# Fitting a nanobody to a TNase-like protein

How does a binder hold a surface that is both greasy and acidic? The target, a TNase-like domain-containing protein from Microbacteriaceae, presents helices in which nonpolar side chains lie beside glutamates and an aspartate. Covering the nonpolar groups releases water, but covering a carboxylate is costly unless it gains a polar partner.

Target sequence: MVAVVDGDTIDVATDDGTARVRLIGIDTPEIGRGGEASECYADEARAFLDELLYGQEVELAGDPSQADVDKYGRLLRYVYIDGQSAAELAITAGAGYEYTFDVGYIHRESHQAAERDAIESAVGLWGACG

Starting nanobody (VHH): QVQLVESGGGLVQAGDSLRLSCAASGRLFSFLVLGWFRQAPGKERERVASITGLQGVTDYADSVKGRFTISRDNAKRTLYLQMNTLKPEDTAVYYCAAALNGNFEYWGQGTQVTVSS

The predicted pose of the binder on its target:
Amino acid sequence: MVAVVDGDTIDVATDDGTARVRLIGIDTPEIGRGGEASECYADEARAFLDELLYGQEVELAGDPSQADVDKYGRLLRYVYIDGQSAAELAITAGAGYEYTFDVGYIHRESHQAAERDAIESAVGLWGACG
Amino acid sequence: QVQLVESGGGLVQAGDSLRLSCAASGRLFSFLVLGWFRQAPGKERERVASITGLQGVTDYADSVKGRFTISRDNAKRTLYLQMNTLKPEDTAVYYCAAALNGNFEYWGQGTQVTVSS
Repeated sequence: MVAVVDGDTIDVATDDGTARVRLIGIDTPEIGRGGEASECYADEARAFLDELLYGQEVELAGDPSQADVDKYGRLLRYVYIDGQSAAELAITAGAGYEYTFDVGYIHRESHQAAERDAIESAVGLWGACG
Repeated sequence: QVQLVESGGGLVQAGDSLRLSCAASGRLFSFLVLGWFRQAPGKERERVASITGLQGVTDYADSVKGRFTISRDNAKRTLYLQMNTLKPEDTAVYYCAAALNGNFEYWGQGTQVTVSS
């Protein structure tokens, strides 16, 4: 079972309790907190991930080239639904940016290609935020 | 993961109007780019109109501008094509299609539109 925190972060119920997961290879516009306004397309990016994953069963996969957890204690994982990467789908639809932290991750090239296609098609944030 | 079913086709006279519908199932409907395509016998499939997801930006082939209107109802998960001032050259099988971007990957079975003179 999945609850969506924002466009690149989810909470997943596991046998050991709830784990917070940060999706590898994607960065999304920031949701406003404490009275601050959300960045353009932030609510839409969260809604995209929510429509895709809320209440669903997902597969988590680590990446040996990346840390297992980040400095905030979030698991760094790819998230799959029906064999499809949630991060890649979001980037394809213009609901997030490709993101590389420090060194390349296994799926970097496919995320970069999805981003180029989204930019060329002016979909999602690439059409709405200007 | 998206299934599309067209309806509303039929036989009409030149100058008549006809409204096509496309019912969609699956996740992410409101984020999909949707389109109508058509294929006449012996011809290649061509784009008729497209509409983006949340922004609702439309685009039309020159041959149908001013006569056809594409629209969507995200709550009903339905795509529409209003076809006015129909001509015999509009005769074709019309397909509903969907994509996360400009690359249409999901297709309906098609609905026949026949315009007699």

Numbering runs sequentially along each chain, with no antibody scheme. The structures and binding effects below, however plausible, are computed and have not been measured.

At the start, the binder's CDR1 loop lies against target Ala47, Phe48, Glu51 and Leu52, while its Arg27 forms a salt bridge with target Asp82. CDR2 touches target Glu44 and Ala128, and CDR3 meets target Thr92, Ala93 and Val123. Each mutant carries one change to the binder and is compared with the current lead, initially this starting design.

## Ala99Gly

What does Ala99Gly do to predicted affinity?

Result: It rises, and this mutant becomes the current lead. Neither residue at this CDR3 position makes steady contact with the target, and binder Arg27 loses its contacts with target Ile81 and Asp82, so the contacts do not explain the gain. Glycine may let the loop settle more comfortably.

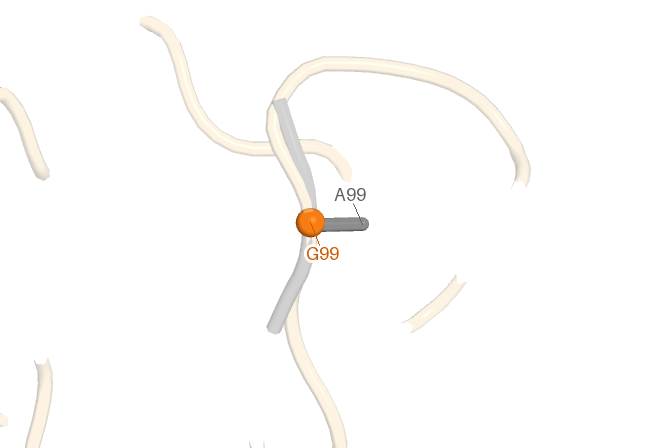
Ala99Gly, with no target residue near enough to draw; close-ups show old side chains gray, new ones orange and target residues blue. Dashes in these pictures mark polar contacts in a single prediction; a bond that most other predictions lack is treated as absent in the text.

## Leu100Met

Suppose Leu100Met were present. Would the model show a poorer binder?

Result: Yes, a far poorer one. In the current lead, CDR3's Leu100 rests against target Phe48, Leu89, Thr92 and Ala93, a largely nonpolar patch. With methionine, no reliable placement emerges. Its longer, unbranched chain may fill the space less well than leucine's fork.

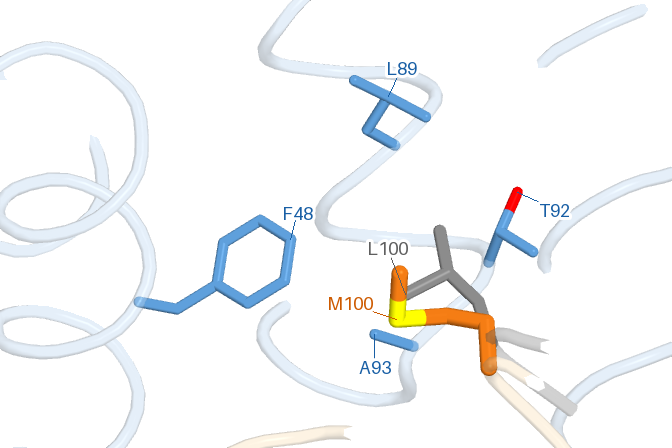
Leu100Met beside target Phe48, Leu89, Thr92 and Ala93.

## Leu100Phe

Where does the prediction put Leu100Phe: stronger, weaker or unchanged?

Result: Weaker, so leucine stays. Phenylalanine reaches the same target residues, and binder Gln55 even gains a hydrogen bond to the backbone of target Ala128. The flat, bulky ring probably fits the patch less closely despite its suitably nonpolar chemistry.

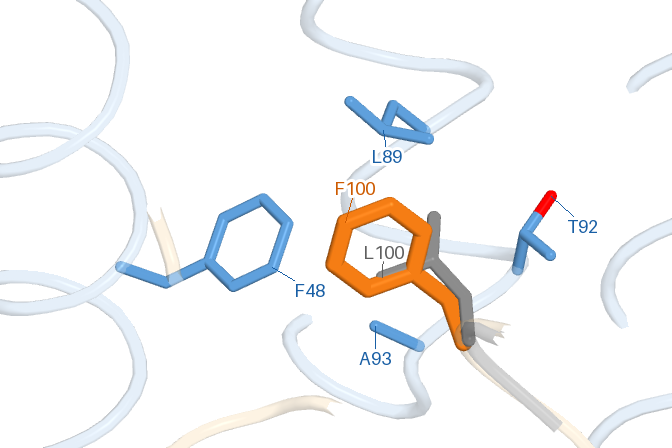
Leu100Phe with target Phe48, Leu89, Thr92 and Ala93.

## Asn101Ser

How is computed binding affected by Asn101Ser?

Result: Positively, and serine joins Gly99 in the current lead. This CDR3 position trades contact with target Val123 for contact with target Asp117, where a small hydroxyl plausibly suits the carboxylate. Binder Arg27 also leaves target Gln56 and regains its salt bridge to Asp82, which may contribute.

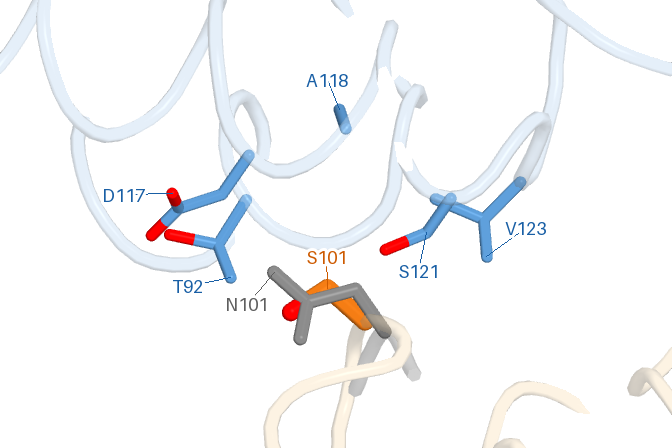
Asn101Ser among target Thr92, Asp117, Ala118, Ser121 and Val123.

## Phe31Val

Would the Phe31Val mutant be expected to lose grip?

Result: Yes, its predicted grip loosens greatly. Phe31 in CDR1 lies against target Ala47 and Phe48, whereas the valine mutant cannot be positioned with confidence. Valine is probably too short to replace the ring's broad contact with this helix.

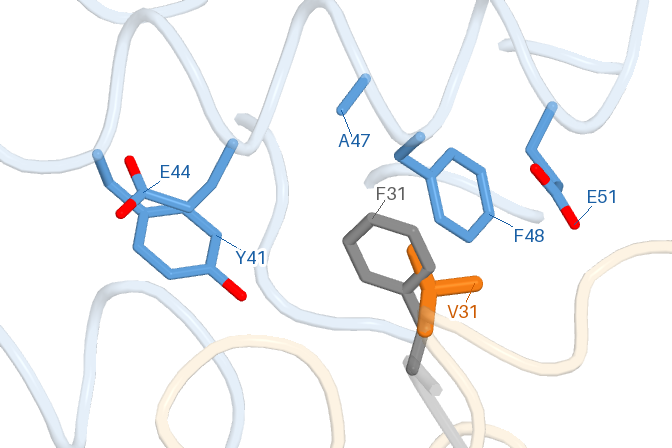
Phe31Val near target Tyr41, Glu44, Ala47, Phe48 and Glu51.

## Ser101Arg

Is there any predicted binding penalty from Ser101Arg?

Result: Yes, a large one, and serine is kept. Ser101 touches target Asp117, so a positive charge looks attractive, yet the arginine mutant has no dependable bound arrangement. The likely difficulty is finding room for so long a side chain.

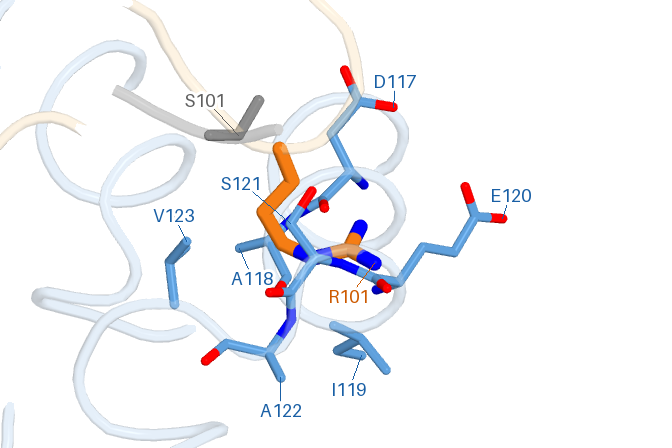
Ser101Arg laid onto the earlier design's pose, beside target Asp117 through Val123.

## Tyr106Thr

How does predicted affinity respond to Tyr106Thr?

Result: It holds about steady, and the current lead stands. Tyr106 in CDR3 only grazes target Gln84, and threonine makes no lasting contact. A ring at the edge of the interface apparently has little to lose.

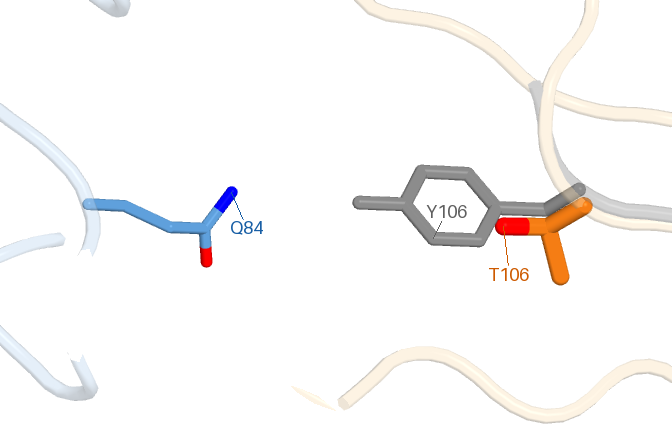
Tyr106Thr near target Gln84.

## Leu54Phe

With Leu54Phe, would this be a poorer binder in the model?

Result: Yes, a poorer one, so leucine remains. Leu54 in CDR2 nestles against target Tyr41 and Glu44, while phenylalanine keeps only Glu44. The rigid ring may be unable to turn toward the tyrosine, giving up a useful nonpolar contact.

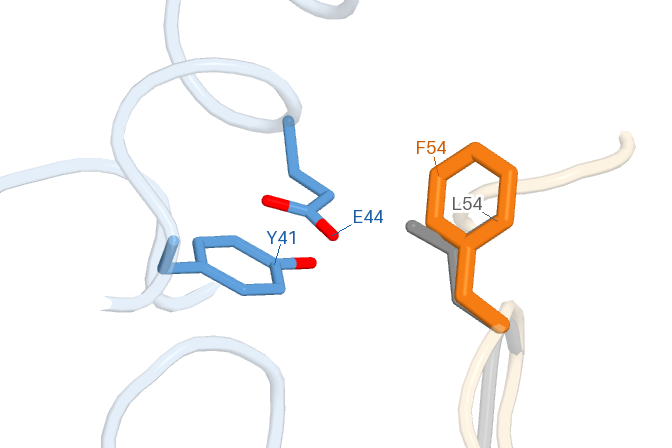
Leu54Phe with target Tyr41 and Glu44.

## Gly102Arg

Is Gly102Arg predicted to bind more strongly, more weakly or the same?

Result: More strongly, and Arg102 enters the current lead. Glycine at this CDR3 position hydrogen-bonds to target Ser121 through its backbone. Arginine keeps that bond, lies against Ser121 and adds a side-chain hydrogen bond to the serine's backbone. These additions seem to outweigh the loss of binder Arg27's bond to the backbone of target Leu52.

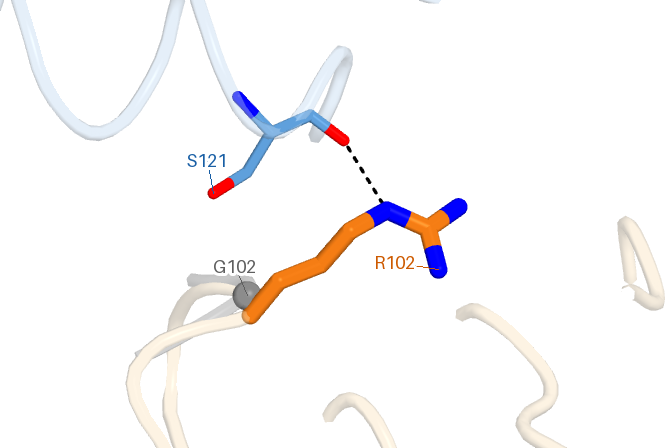
Gly102Arg beside target Ser121.

## Ser30Thr

What effect does Ser30Thr have on modelled binding?

Result: Hardly any, so serine stays. Ser30 in CDR1 merely brushes target Glu51, while threonine forms a hydrogen bond to it. That bond may simply replace one to water, bringing little net gain.

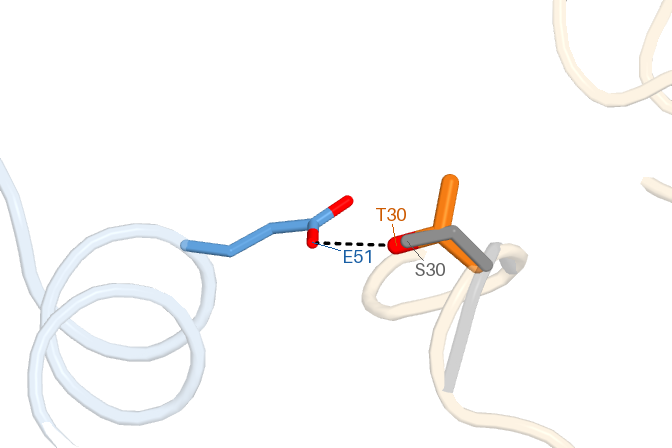
Ser30Thr next to target Glu51.

## Leu100Pro

If the Leu100Pro mutant were made, would its predicted grip loosen?

Result: Yes, sharply. Proline retains target Thr92 and Ala93 but loses leucine's reach to target Phe48 and Leu89. Its ring also constrains the backbone and may distort CDR3. Leucine stays, having outperformed a flexible chain, a bulky ring and a short one.

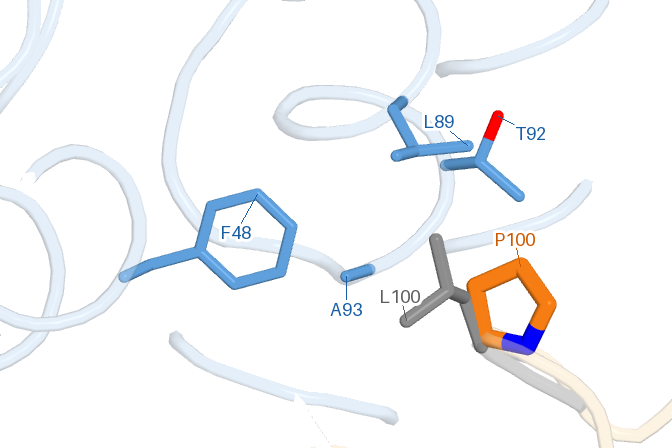
Leu100Pro facing target Phe48, Leu89, Thr92 and Ala93.

## Ser101Asn

Does Ser101Asn carry a computed penalty?

Result: Yes, and serine is retained. In the current lead, Ser101 now hydrogen-bonds to target Asp117. Restoring asparagine exchanges that bond for contact with target Val123. Serine thus fares better with or without binder Arg102, supporting the idea that a small hydroxyl suits this spot.

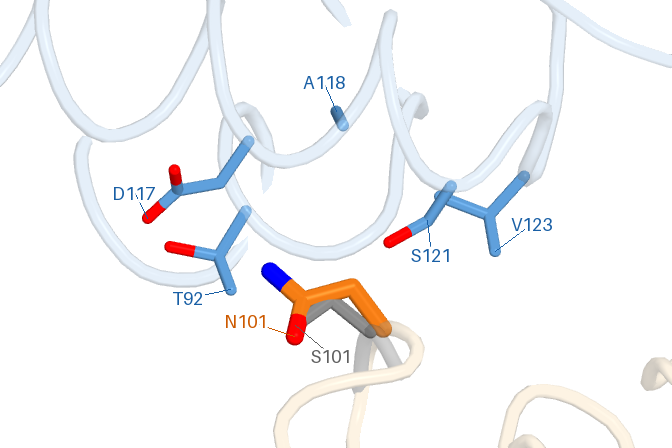
Ser101Asn with target Thr92, Asp117, Ala118, Ser121 and Val123.

## Leu28Trp

What happens to predicted affinity with Leu28Trp?

Result: It falls steeply. Leu28 in CDR1 contacts target Phe48, Glu51 and Leu52, and its backbone hydrogen-bonds to Glu51. Tryptophan keeps Phe48 and Leu52 and reaches target Leu89, but loses Glu51 altogether. Binder Arg27 gains contact with Leu52, to no avail. The large ring probably pushes the loop out of position.

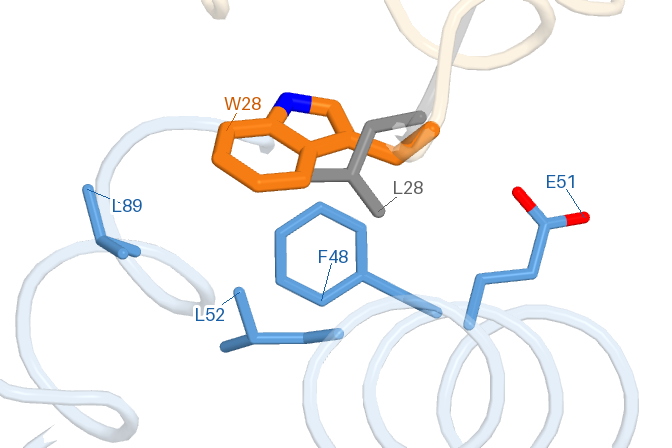
Leu28Trp among target Phe48, Glu51, Leu52 and Leu89.

## Tyr106His

Suppose the binder carried Tyr106His. Would it be expected to bind less well?

Result: No, about as well as before, and tyrosine stays. Histidine gives up the faint touch on target Gln84, while binder Arg27 gains a hydrogen bond to target Gln56. As with threonine, the position appears to matter little.

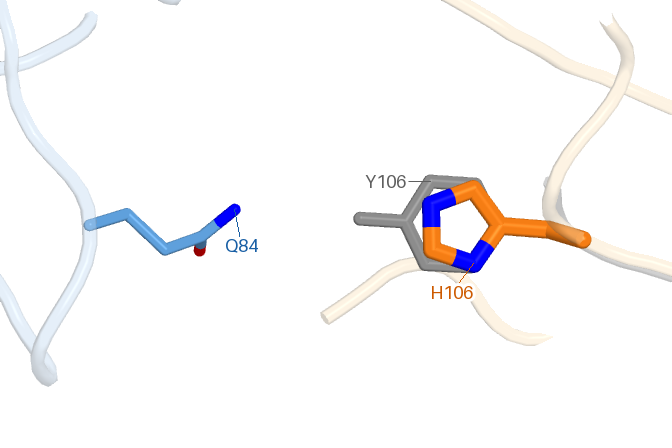
Tyr106His near target Gln84.

## Leu28Val

Which describes Leu28Val in the prediction: stronger, weaker or unchanged?

Result: Essentially unchanged, so the current lead keeps leucine. Valine still meets target Phe48, Glu51 and Leu52, though the backbone bond to Glu51 disappears. Binder Ser30 gains a hydrogen bond to Glu51 and binder Arg27 touches Leu52, perhaps compensating. This position seems to tolerate shrinking much better than enlargement.

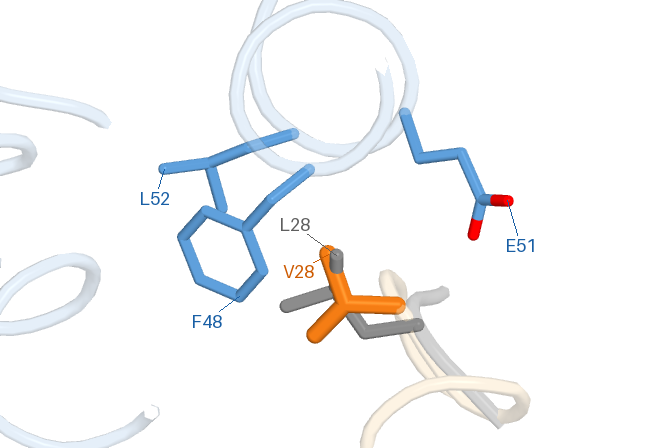
Leu28Val with target Phe48, Glu51 and Leu52.

## Phe31Leu

How does Phe31Leu affect computed binding?

Result: Negatively, and phenylalanine stays. The ring covers target Ala47, Phe48 and Glu51, whereas leucine drops Ala47 and picks up Leu52. Binder Leu28 loses its side-chain contacts with Phe48 and Glu51. Binder Arg27 trades its Asp82 salt bridge for contact with target Gln56 and bonds to the backbones of Glu51 and Leu52. Together with the valine mutant, this suggests that the ring helps seat all of CDR1.

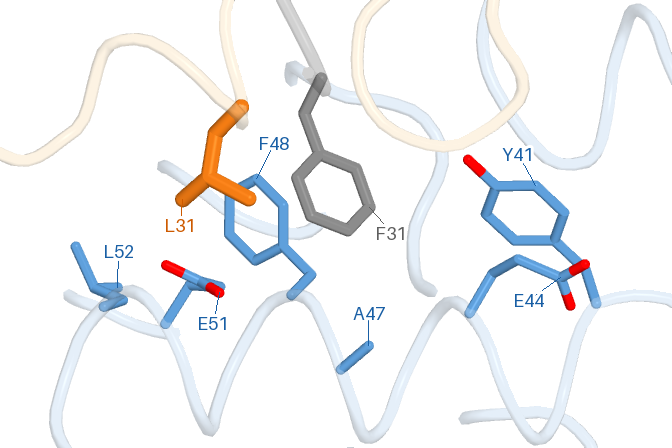
Phe31Leu near target Tyr41, Glu44, Ala47, Phe48, Glu51 and Leu52.

## The final design

The best design overall combines Ala99Gly, Asn101Ser and Gly102Arg, all in CDR3. It is predicted to bind far better than the start, and its interface is modelled with confidence.

Final sequence: QVQLVESGGGLVQAGDSLRLSCAASGRLFSFLVLGWFRQAPGKERERVASITGLQGVTDYADSVKGRFTISRDNAKRTLYLQMNTLKPEDTAVYYCAAGLSRNFEYWGQGTQVTVSS

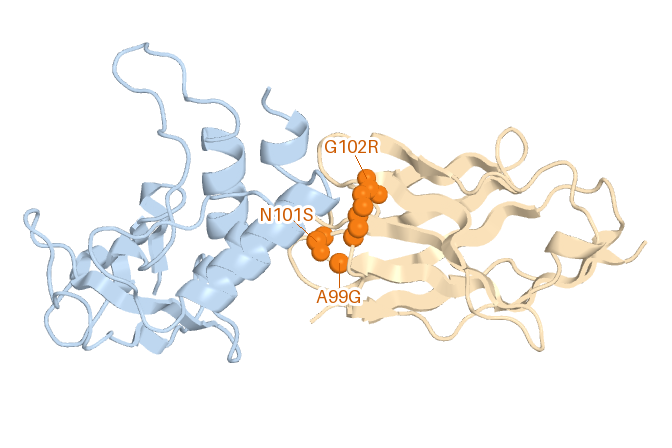
The whole final complex, with the target pale blue, the binder pale orange and the side chains that differ from the start as orange spheres.

## What this target wants

The predictions favor closely fitted nonpolar side chains around target Phe48: phenylalanine at binder position 31, leucine or valine at 28, and leucine at 100, which also reaches target Leu89, Thr92 and Ala93. Leucine at 54 suits target Tyr41 and Glu44.

Beside these, they favor well-placed polar groups: a small hydroxyl at 101 for target Asp117, and arginine at 102 for target Ser121. Glycine is preferred to alanine at 99, possibly for loop shape. In the final model, binder Asn103 also hydrogen-bonds to Asp117, Gln55 bonds to the backbone of target Ala128, and Arg27 pairs with target Asp82, though none of these binder residues was varied. Positions 30 and 106 tolerate the changes tried.

The predictions argue against bulky rings at 28, 54 and 100, methionine or proline at 100, smaller side chains at 31, and asparagine or arginine at 101. On this surface, a matching charge or an extra hydrogen bond appears to count for little unless the side chain also fits.